Designing a nanobody against an IS110-like transposase domain

Our target is a Pseudomonadota protein containing a transposase IS110-like N-terminal domain, and our binder is a 118-residue nanobody.

Target sequence: MQNVTLIGIDLGKHSFHVHCQDKHGNALLRKKFSRTQLIHFLGSCQAATVVMEACSGAQFMARQIADLGHEPKLIYPQFVRPFVKSNKNDFVDAEAICEAASRPSMRFVKPRRQWPPCIGSGTR

Starting nanobody: QVQLVESGGGLVQAGGSLRLSCAASRSSFGPIRMGWYRQAPGKQRELVADIAYNGRTDYADSVKGRFTIARDNAKNTAYLQMNSLKPEDTAVYYCNARSLSPGFENLWGQGTQVTVSS

In silico complex, binder last:
């Protein structure tokens, strides 16, 4: 996806609402994905910042996103809430995540560093 | 499961070049990250270079400008071009791949000796 610099993902159990923007904040794409579809989409995208709320499962997803070549960032949910609009649409939370991530003073959850893989005698 | 097939090591004079390759067996999406680590005698294994599925690369400072990593996603294969080799590059080079299989398995190759003579 050319020109995408920021991707906000609203994490559901089985579905993921995605809001993509360019460097000027213009919305370029809003789409609902399954987990497999999301991984394929992100795998085909040029490197971008990918932002999610810090919730159950977000650390695992952040590692997958980093492995796909993106910069994952997590935001505490309470810092996203002020940007949630009253508009009715399924992408309100994903858009709010992008808006929160765009604030100069936003403090992201410190990502867990990925340690070197374990050294073993073979595949397991 | 994903298995790794490594090739390309050997003995080379300082200033020379070698190309390593590492092919991963197929999975439904292929490895999301591939790369090389190296280990010299008495030292810890260290990252040399890796490459994400979308082509984003990362290099150890000691090899920047001399080594280039690339991948062919259709073949699930990564290549490490090592130019301007130095005796300090002498080590066993291990391919590493992350799989898209459940649990995100870490796979390691058996290792390839690279020896750079002065």
């Amino acid at each position: 996806m050319q020109n995408v610099t920021l991707i906000g993902i609203d994490l559901g159990k089985h579905s993921f609402h995605v809001h993509c923007q360019d460097k000027h904040g213009n919305a370029l794409l809003r789409k609902k994905f399954s987990r497999t579809q999301l991984i394929h989409f992100l795998g085909s995208c040029q490197a971008a910042t990918v932002v999610m709320e810090a919730c159950s499962g977000a650390q695992f997803m952040a590692r997958q996103i980093a492995d796909l070549g993106h910069e994952p960032k997590l935001i505490y949910p309470q810092f996203v809430r002020p940007f949630v609009k009253s508009n009715k649409n399924d992408f309100v939370d994903a858009e709010a995540i992008c808006e929160a991530a765009s604030r100069p003073s936003m403090r992201f959850v410190k990502p867990r560093r990925q340690w070197p893989p374990c050294i073993g005698s073979g595949t397991r | 499961q994903v298995q790794l097939v490594e090739s390309g090591g050997g003995l080379v004079q300082a200033g020379g070049s070698l190309r390593l390759s590492c092919a991963a067996s197929r999975s439904s999406f292929g490895p999301i990250r591939m790369g090389w680590y190296r280990q010299a005698p008495g030292k810890q294994r260290e990252l040399v270079a890796d490459i994400a599925y979308n082509g984003r690369t990362d290099y150890a400072d000691s090899v920047k400008g001399r080594f280039t990593i690339a991948r062919d996603n259709a073949k699930n294969t990564a290549y490490l071009q090592m130019n301007s080799l130095k005796p300090e590059d002498t080590a066993v080079y291990y391919c590493n791949a992350r799989s898209l299989s459940p649990g995100f398995e870490n796979l390691w190759g058996q290792g390839t000796q690279v020896t750079v003579s002065s």

The target's site includes two helical stretches, Thr36 to Gly43 and Phe60 to Leu68, and the loop following each. Numbering runs sequentially along each chain, without an antibody scheme. Every structure and binding effect here comes from computation rather than experiment. Each design modifies the best so far, called the working design.

Suppose we can only afford designs that improve binding. Does N54A in CDR2, with R98S in CDR3, qualify?

Result: It doesn't; predicted binding goes down. An amide and a positive charge are removed, but neither nanobody can be placed reliably on the target, so contacts cannot tell us why.

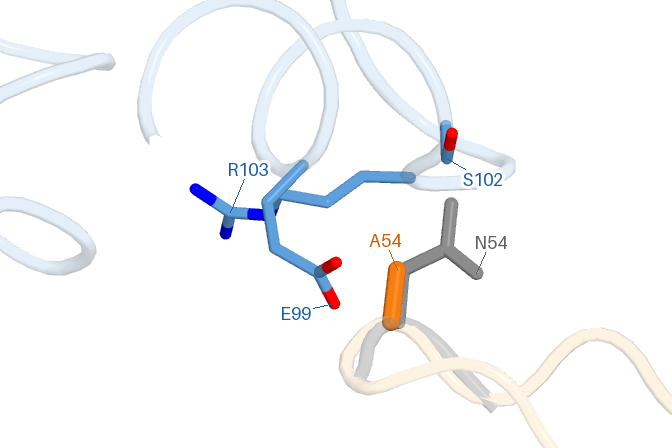
N54A near target Glu99, Ser102 and Arg103, with the old binder laid onto the new pose, the old side chain gray, the new orange and target residues blue. Each close-up shows one of several predicted models, with close polar atoms joined by dashes; the description keeps to bonds found in a majority of the models.

Is the design with L100I and S101E, both in CDR3, predicted to be the better binder?

Result: Yes, it is predicted better, and we keep both substitutions. A credible pose emerges, with binder Ile100 grazing target Ile39 and Gln64, while binder Glu101 has no stable partner. We cannot credit either alone.

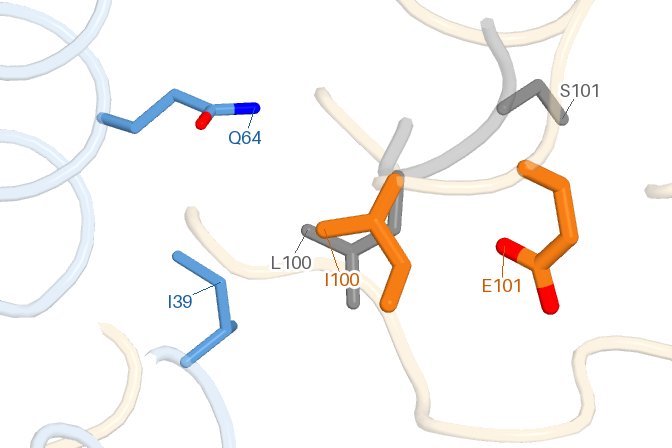
L100I and S101E, with target Ile39 and Gln64.

What's the binding verdict on I100M?

Result: Favorable, with stronger predicted binding, so Met100 joins the working design. It rests against target Ile39, Gln64 and Leu68, suggesting that a longer, flexible side chain reaches this largely nonpolar patch more easily. The pose also moves: binder Pro31 meets target Ile39, Gly43 and Leu68, while binder Phe29 and Ile32 lose contacts.

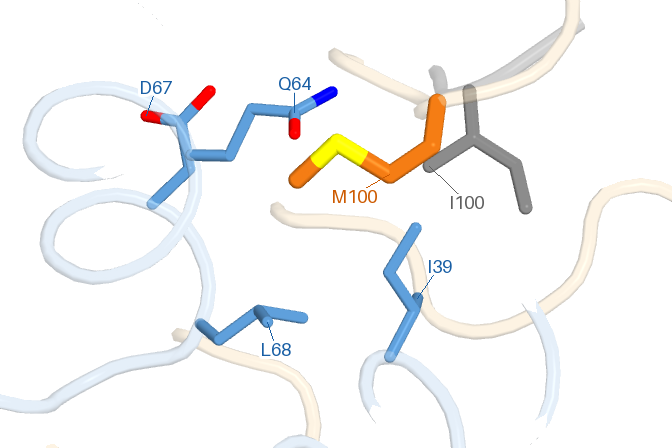
I100M, with target Ile39, Gln64, Asp67 and Leu68.

Does N106D, in CDR3, damage binding?

Result: It does; modelled binding suffers. Binder Asn106 has no lasting contact, and aspartate only brushes target Pro117 and Gly122. Packing passes from binder Pro31 to Phe29 and Ile32, while the new charge finds no complementary partner.

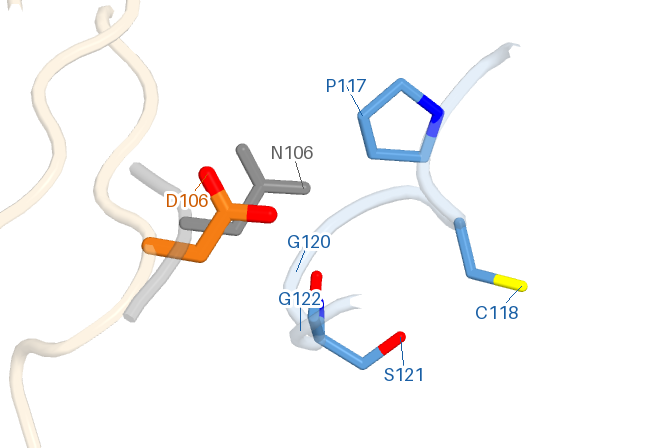
N106D, with target Pro117, Cys118 and Gly122.

A colleague thinks R56Q, M100I and N106D together weaken binding. Do the predictions agree?

Result: Yes, predicted binding is far weaker. In the working design, Arg56 of CDR2 lies against target Gly69, and binder Met100 covers the nonpolar patch. With all three substitutions, no reliable pose remains, and we cannot apportion the blame.

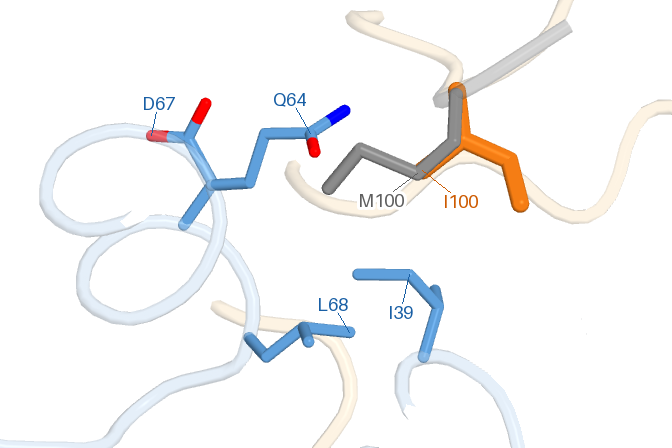
M100I, with target Ile39, Gln64, Asp67 and Leu68.

Does R33S in CDR1, with Y53I in CDR2, earn a place in our budget?

Result: It doesn't; predicted binding falls sharply, and the pose becomes uncertain. Binder Arg33 hydrogen-bonds to the backbone of target Ala66 and Asp67, while binder Tyr53 lies on target Gly43. Serine is probably too short for those bonds, and isoleucine lacks a flat ring to cover glycine. Either loss could matter.

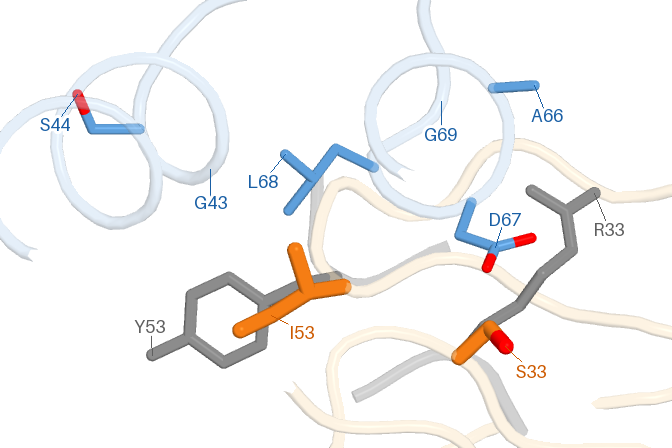
R33S and Y53I, with target Gly43, Ala66 and Asp67.

Do R56Q, M100I and the CDR3 substitution F104R make a better predicted binder?

Result: Yes, it is predicted better, and all three carry forward. Binder Gln56 still meets target Gly69, and binder Ile100 retains only target Ile39. Binder Phe29 and Ile32 take over packing from Pro31. Since R56Q and M100I fare badly alongside N106D, the accompanying substitution seems important. Yet neither Phe104 nor Arg104 holds a steady contact here, so the gain has no clear structural explanation.

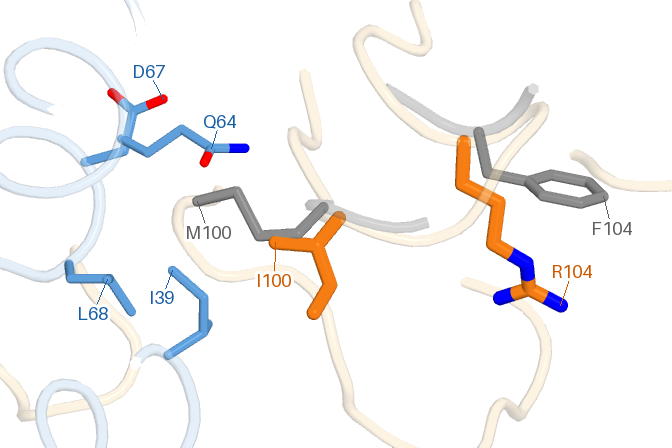
M100I and F104R, with target Ile39, Gln64, Asp67 and Leu68.

What's the verdict on P102G with N106D, both in CDR3?

Result: Unfavorable, with weaker computed binding. Binder position 102 has no stable contact either way. Binder Asn106 skims target Cys118, whereas aspartate forms a salt bridge with target Arg63. However, the nanobody shifts, and its Arg33 and Asn54 lose hydrogen bonds to the backbone of target Asp67 and Cys45, respectively. Those losses may outweigh the bridge and the other new contacts.

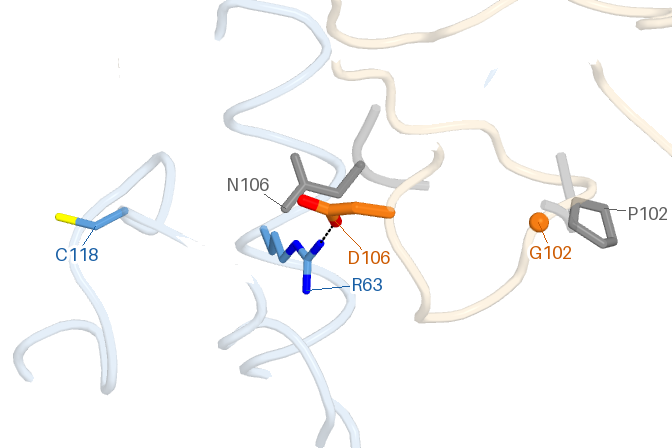
N106D and P102G, with target Arg63 and Cys118.

Do Q56R and R104Y together harm binding?

Result: They do; predicted binding suffers badly, leaving no dependable pose. Both glutamine and arginine at binder position 56 can meet target Gly69, which casts some suspicion on losing the charge of binder Arg104. That residue has no firm partner in this working design, though, so the cause stays open.

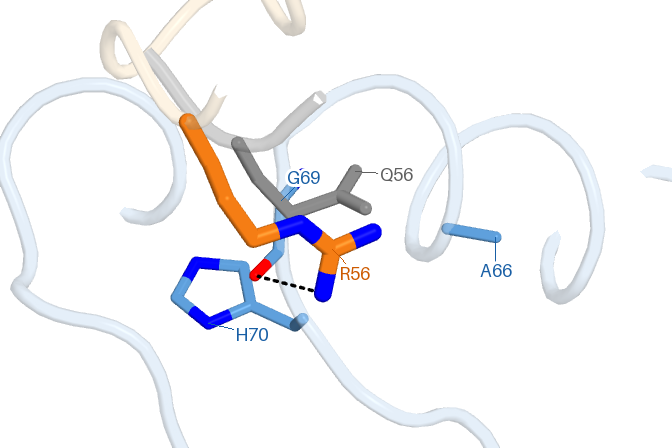
Q56R, with target Ala66, Gly69 and His70.

Our colleague expects R33H with N54M to bind more poorly than the working design. Would you agree?

Result: The prediction agrees, by a wide margin, and the nanobody's placement becomes unclear. Binder Arg33 bonds to the target backbone at Ala66 and Asp67, and binder Asn54 does so at Cys45 and Leu68. Histidine has less reach and methionine lacks an amide, so both anchors are plausibly lost.

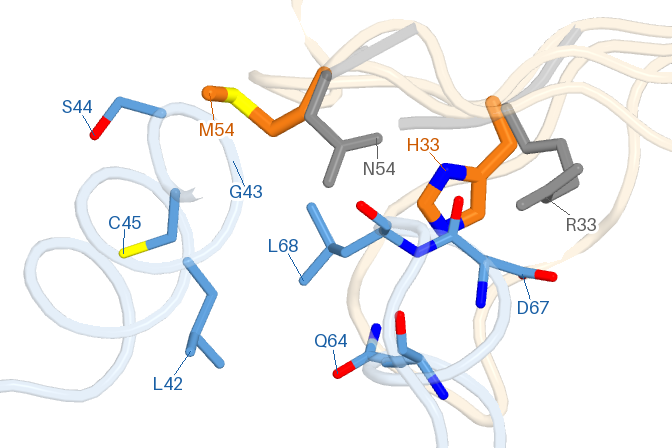
N54M and R33H laid onto the earlier pose, with target Gly43, Cys45, Asp67 and Leu68.

Does N54S alone qualify for our budget?

Result: It doesn't; expected binding drops steeply, with no trustworthy pose. This isolates binder Asn54. Serine is also polar, but its short hydroxyl probably cannot span the backbone of target Cys45 and Leu68 as the amide does.

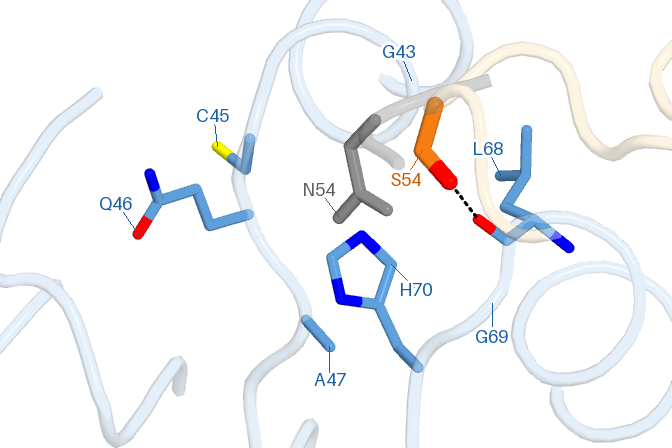
N54S, with target Cys45, Leu68 and Gly69.

Is the design with S99T and P102G, both in CDR3, predicted to bind better?

Result: Yes, it is predicted better and becomes the working design. Neither position holds onto the target before or after, so the effect may come through loop shape, with threonine adding a branch and glycine freeing the backbone. The backbone of binder Ile100 gains a hydrogen bond to target Gln64. Binder Pro31 settles against target His40 and Leu68, replacing contacts from binder Phe29 and Ile32.

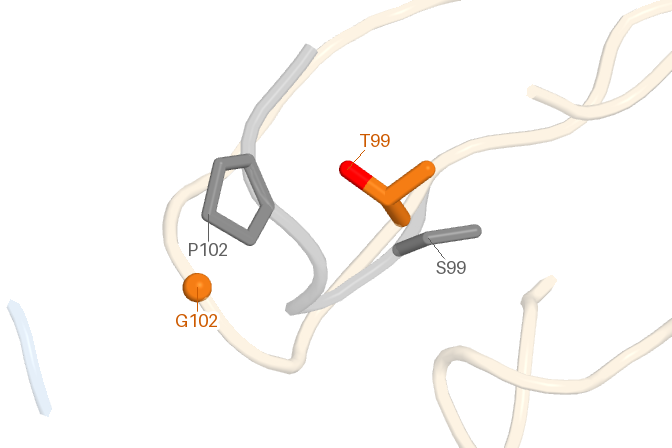
S99T and P102G, with no target residue close enough to draw.

How should we judge R33K?

Result: Unfavorable, with much weaker predicted binding. Lysine forms a salt bridge with target Asp67 but loses arginine's bonds to the backbone of target Ala66 and Asp67. The binder's CDR2 gains backbone hydrogen bonds, while its Pro31, Ala52 and Ile100 lose packing. Arginine's branched guanidinium group apparently supplies something that charge alone cannot.

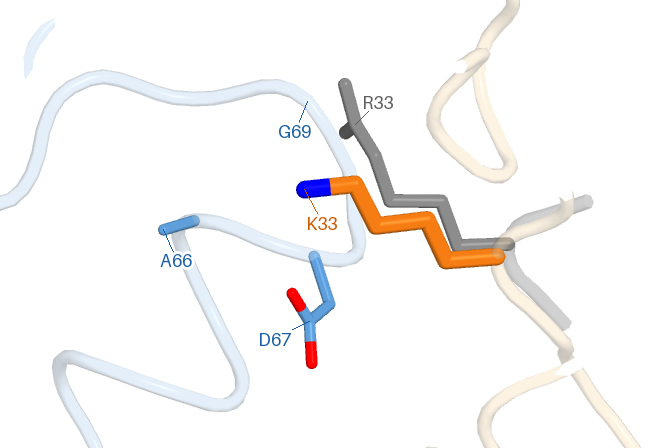
R33K, with target Ala66, Asp67 and Gly69.

Does G30T in CDR1, with G103L in CDR3, damage binding?

Result: It does; computed binding suffers greatly. Binder position 30 loses its light touch on target His40. Binder Leu103 merely grazes target Phe60, as glycine does, along with Gln64. The packing of binder Pro31 and the backbone bond of Ile100 disappear, perhaps because one or both loops need glycine's flexibility.

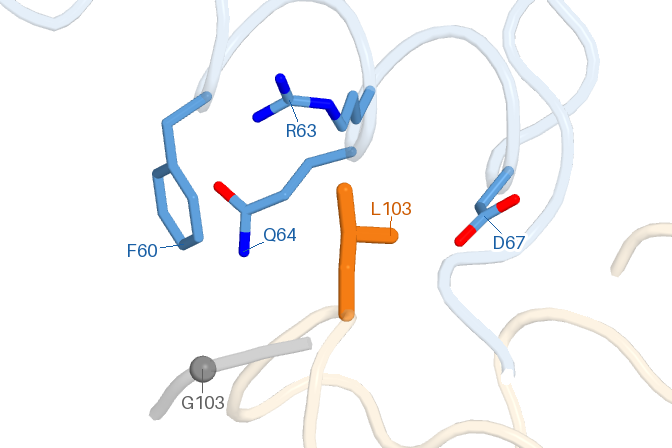
G103L, with the old binder laid onto the new pose beside target Phe60, Arg63, Gln64 and Asp67.

Is it true, as our colleague suspects, that R33Y, E101D and R104Y together weaken binding?

Result: Yes, predicted binding is far weaker. Binder Tyr33 still touches target Asp67 but lacks arginine's backbone bonds. Binder Glu101 hydrogen-bonds to target Thr36 and His40, whereas the shorter aspartate holds neither. Binder Tyr104 trades arginine's salt bridge with target Asp67 for a hydrogen bond and lies against target Phe60, Arg63, Gln64 and Trp115. That broader packing apparently cannot offset the combined losses and the shifted pose.

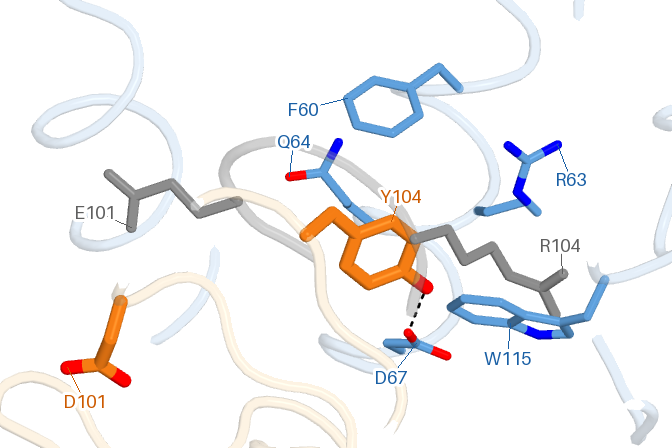
R104Y and E101D, with the old binder laid onto the new pose beside target Phe60, Arg63, Asp67 and Trp115.

The best design overall carries R56Q, S99T, L100I, S101E, P102G and F104R. It has a confidently modelled interface and is predicted to bind far better than the starting nanobody.

Final sequence: QVQLVESGGGLVQAGGSLRLSCAASRSSFGPIRMGWYRQAPGKQRELVADIAYNGQTDYADSVKGRFTIARDNAKNTAYLQMNSLKPEDTAVYYCNARTIEGGRENLWGQGTQVTVSS

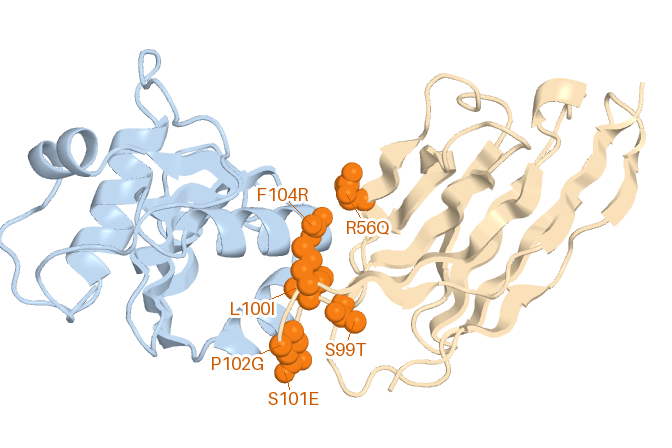
The final complex, with the target pale blue, the binder pale orange and side chains that differ from the start as orange spheres.

So what does this target want? Most clearly, the predictions favor binder Arg33 and Asn54, whose guanidinium and amide groups bond to the target backbone near the helix ends. Around target Ile39 and Leu68, they favor nonpolar packing from binder Pro31, Ala52 and Ile100, although methionine at 100 does better in an earlier setting. Binder Tyr53 and Gln56 cover target Gly43 and Gly69.

The favored design also extends its long, acidic Glu101 to target Thr36 and His40, and pairs its positive Arg98 and Arg104 with target Asp67, even though Arg104 sits near the like charge of target Arg63. None of these three binder positions is tested alone.

The predictions argue against replacing binder Arg33 or Asn54, even conservatively, and against enlarging Gly30 and Gly103 together. They also disfavor every design tried with Asp106 or Tyr104 in the binder, even when those residues gain attractive contacts of their own.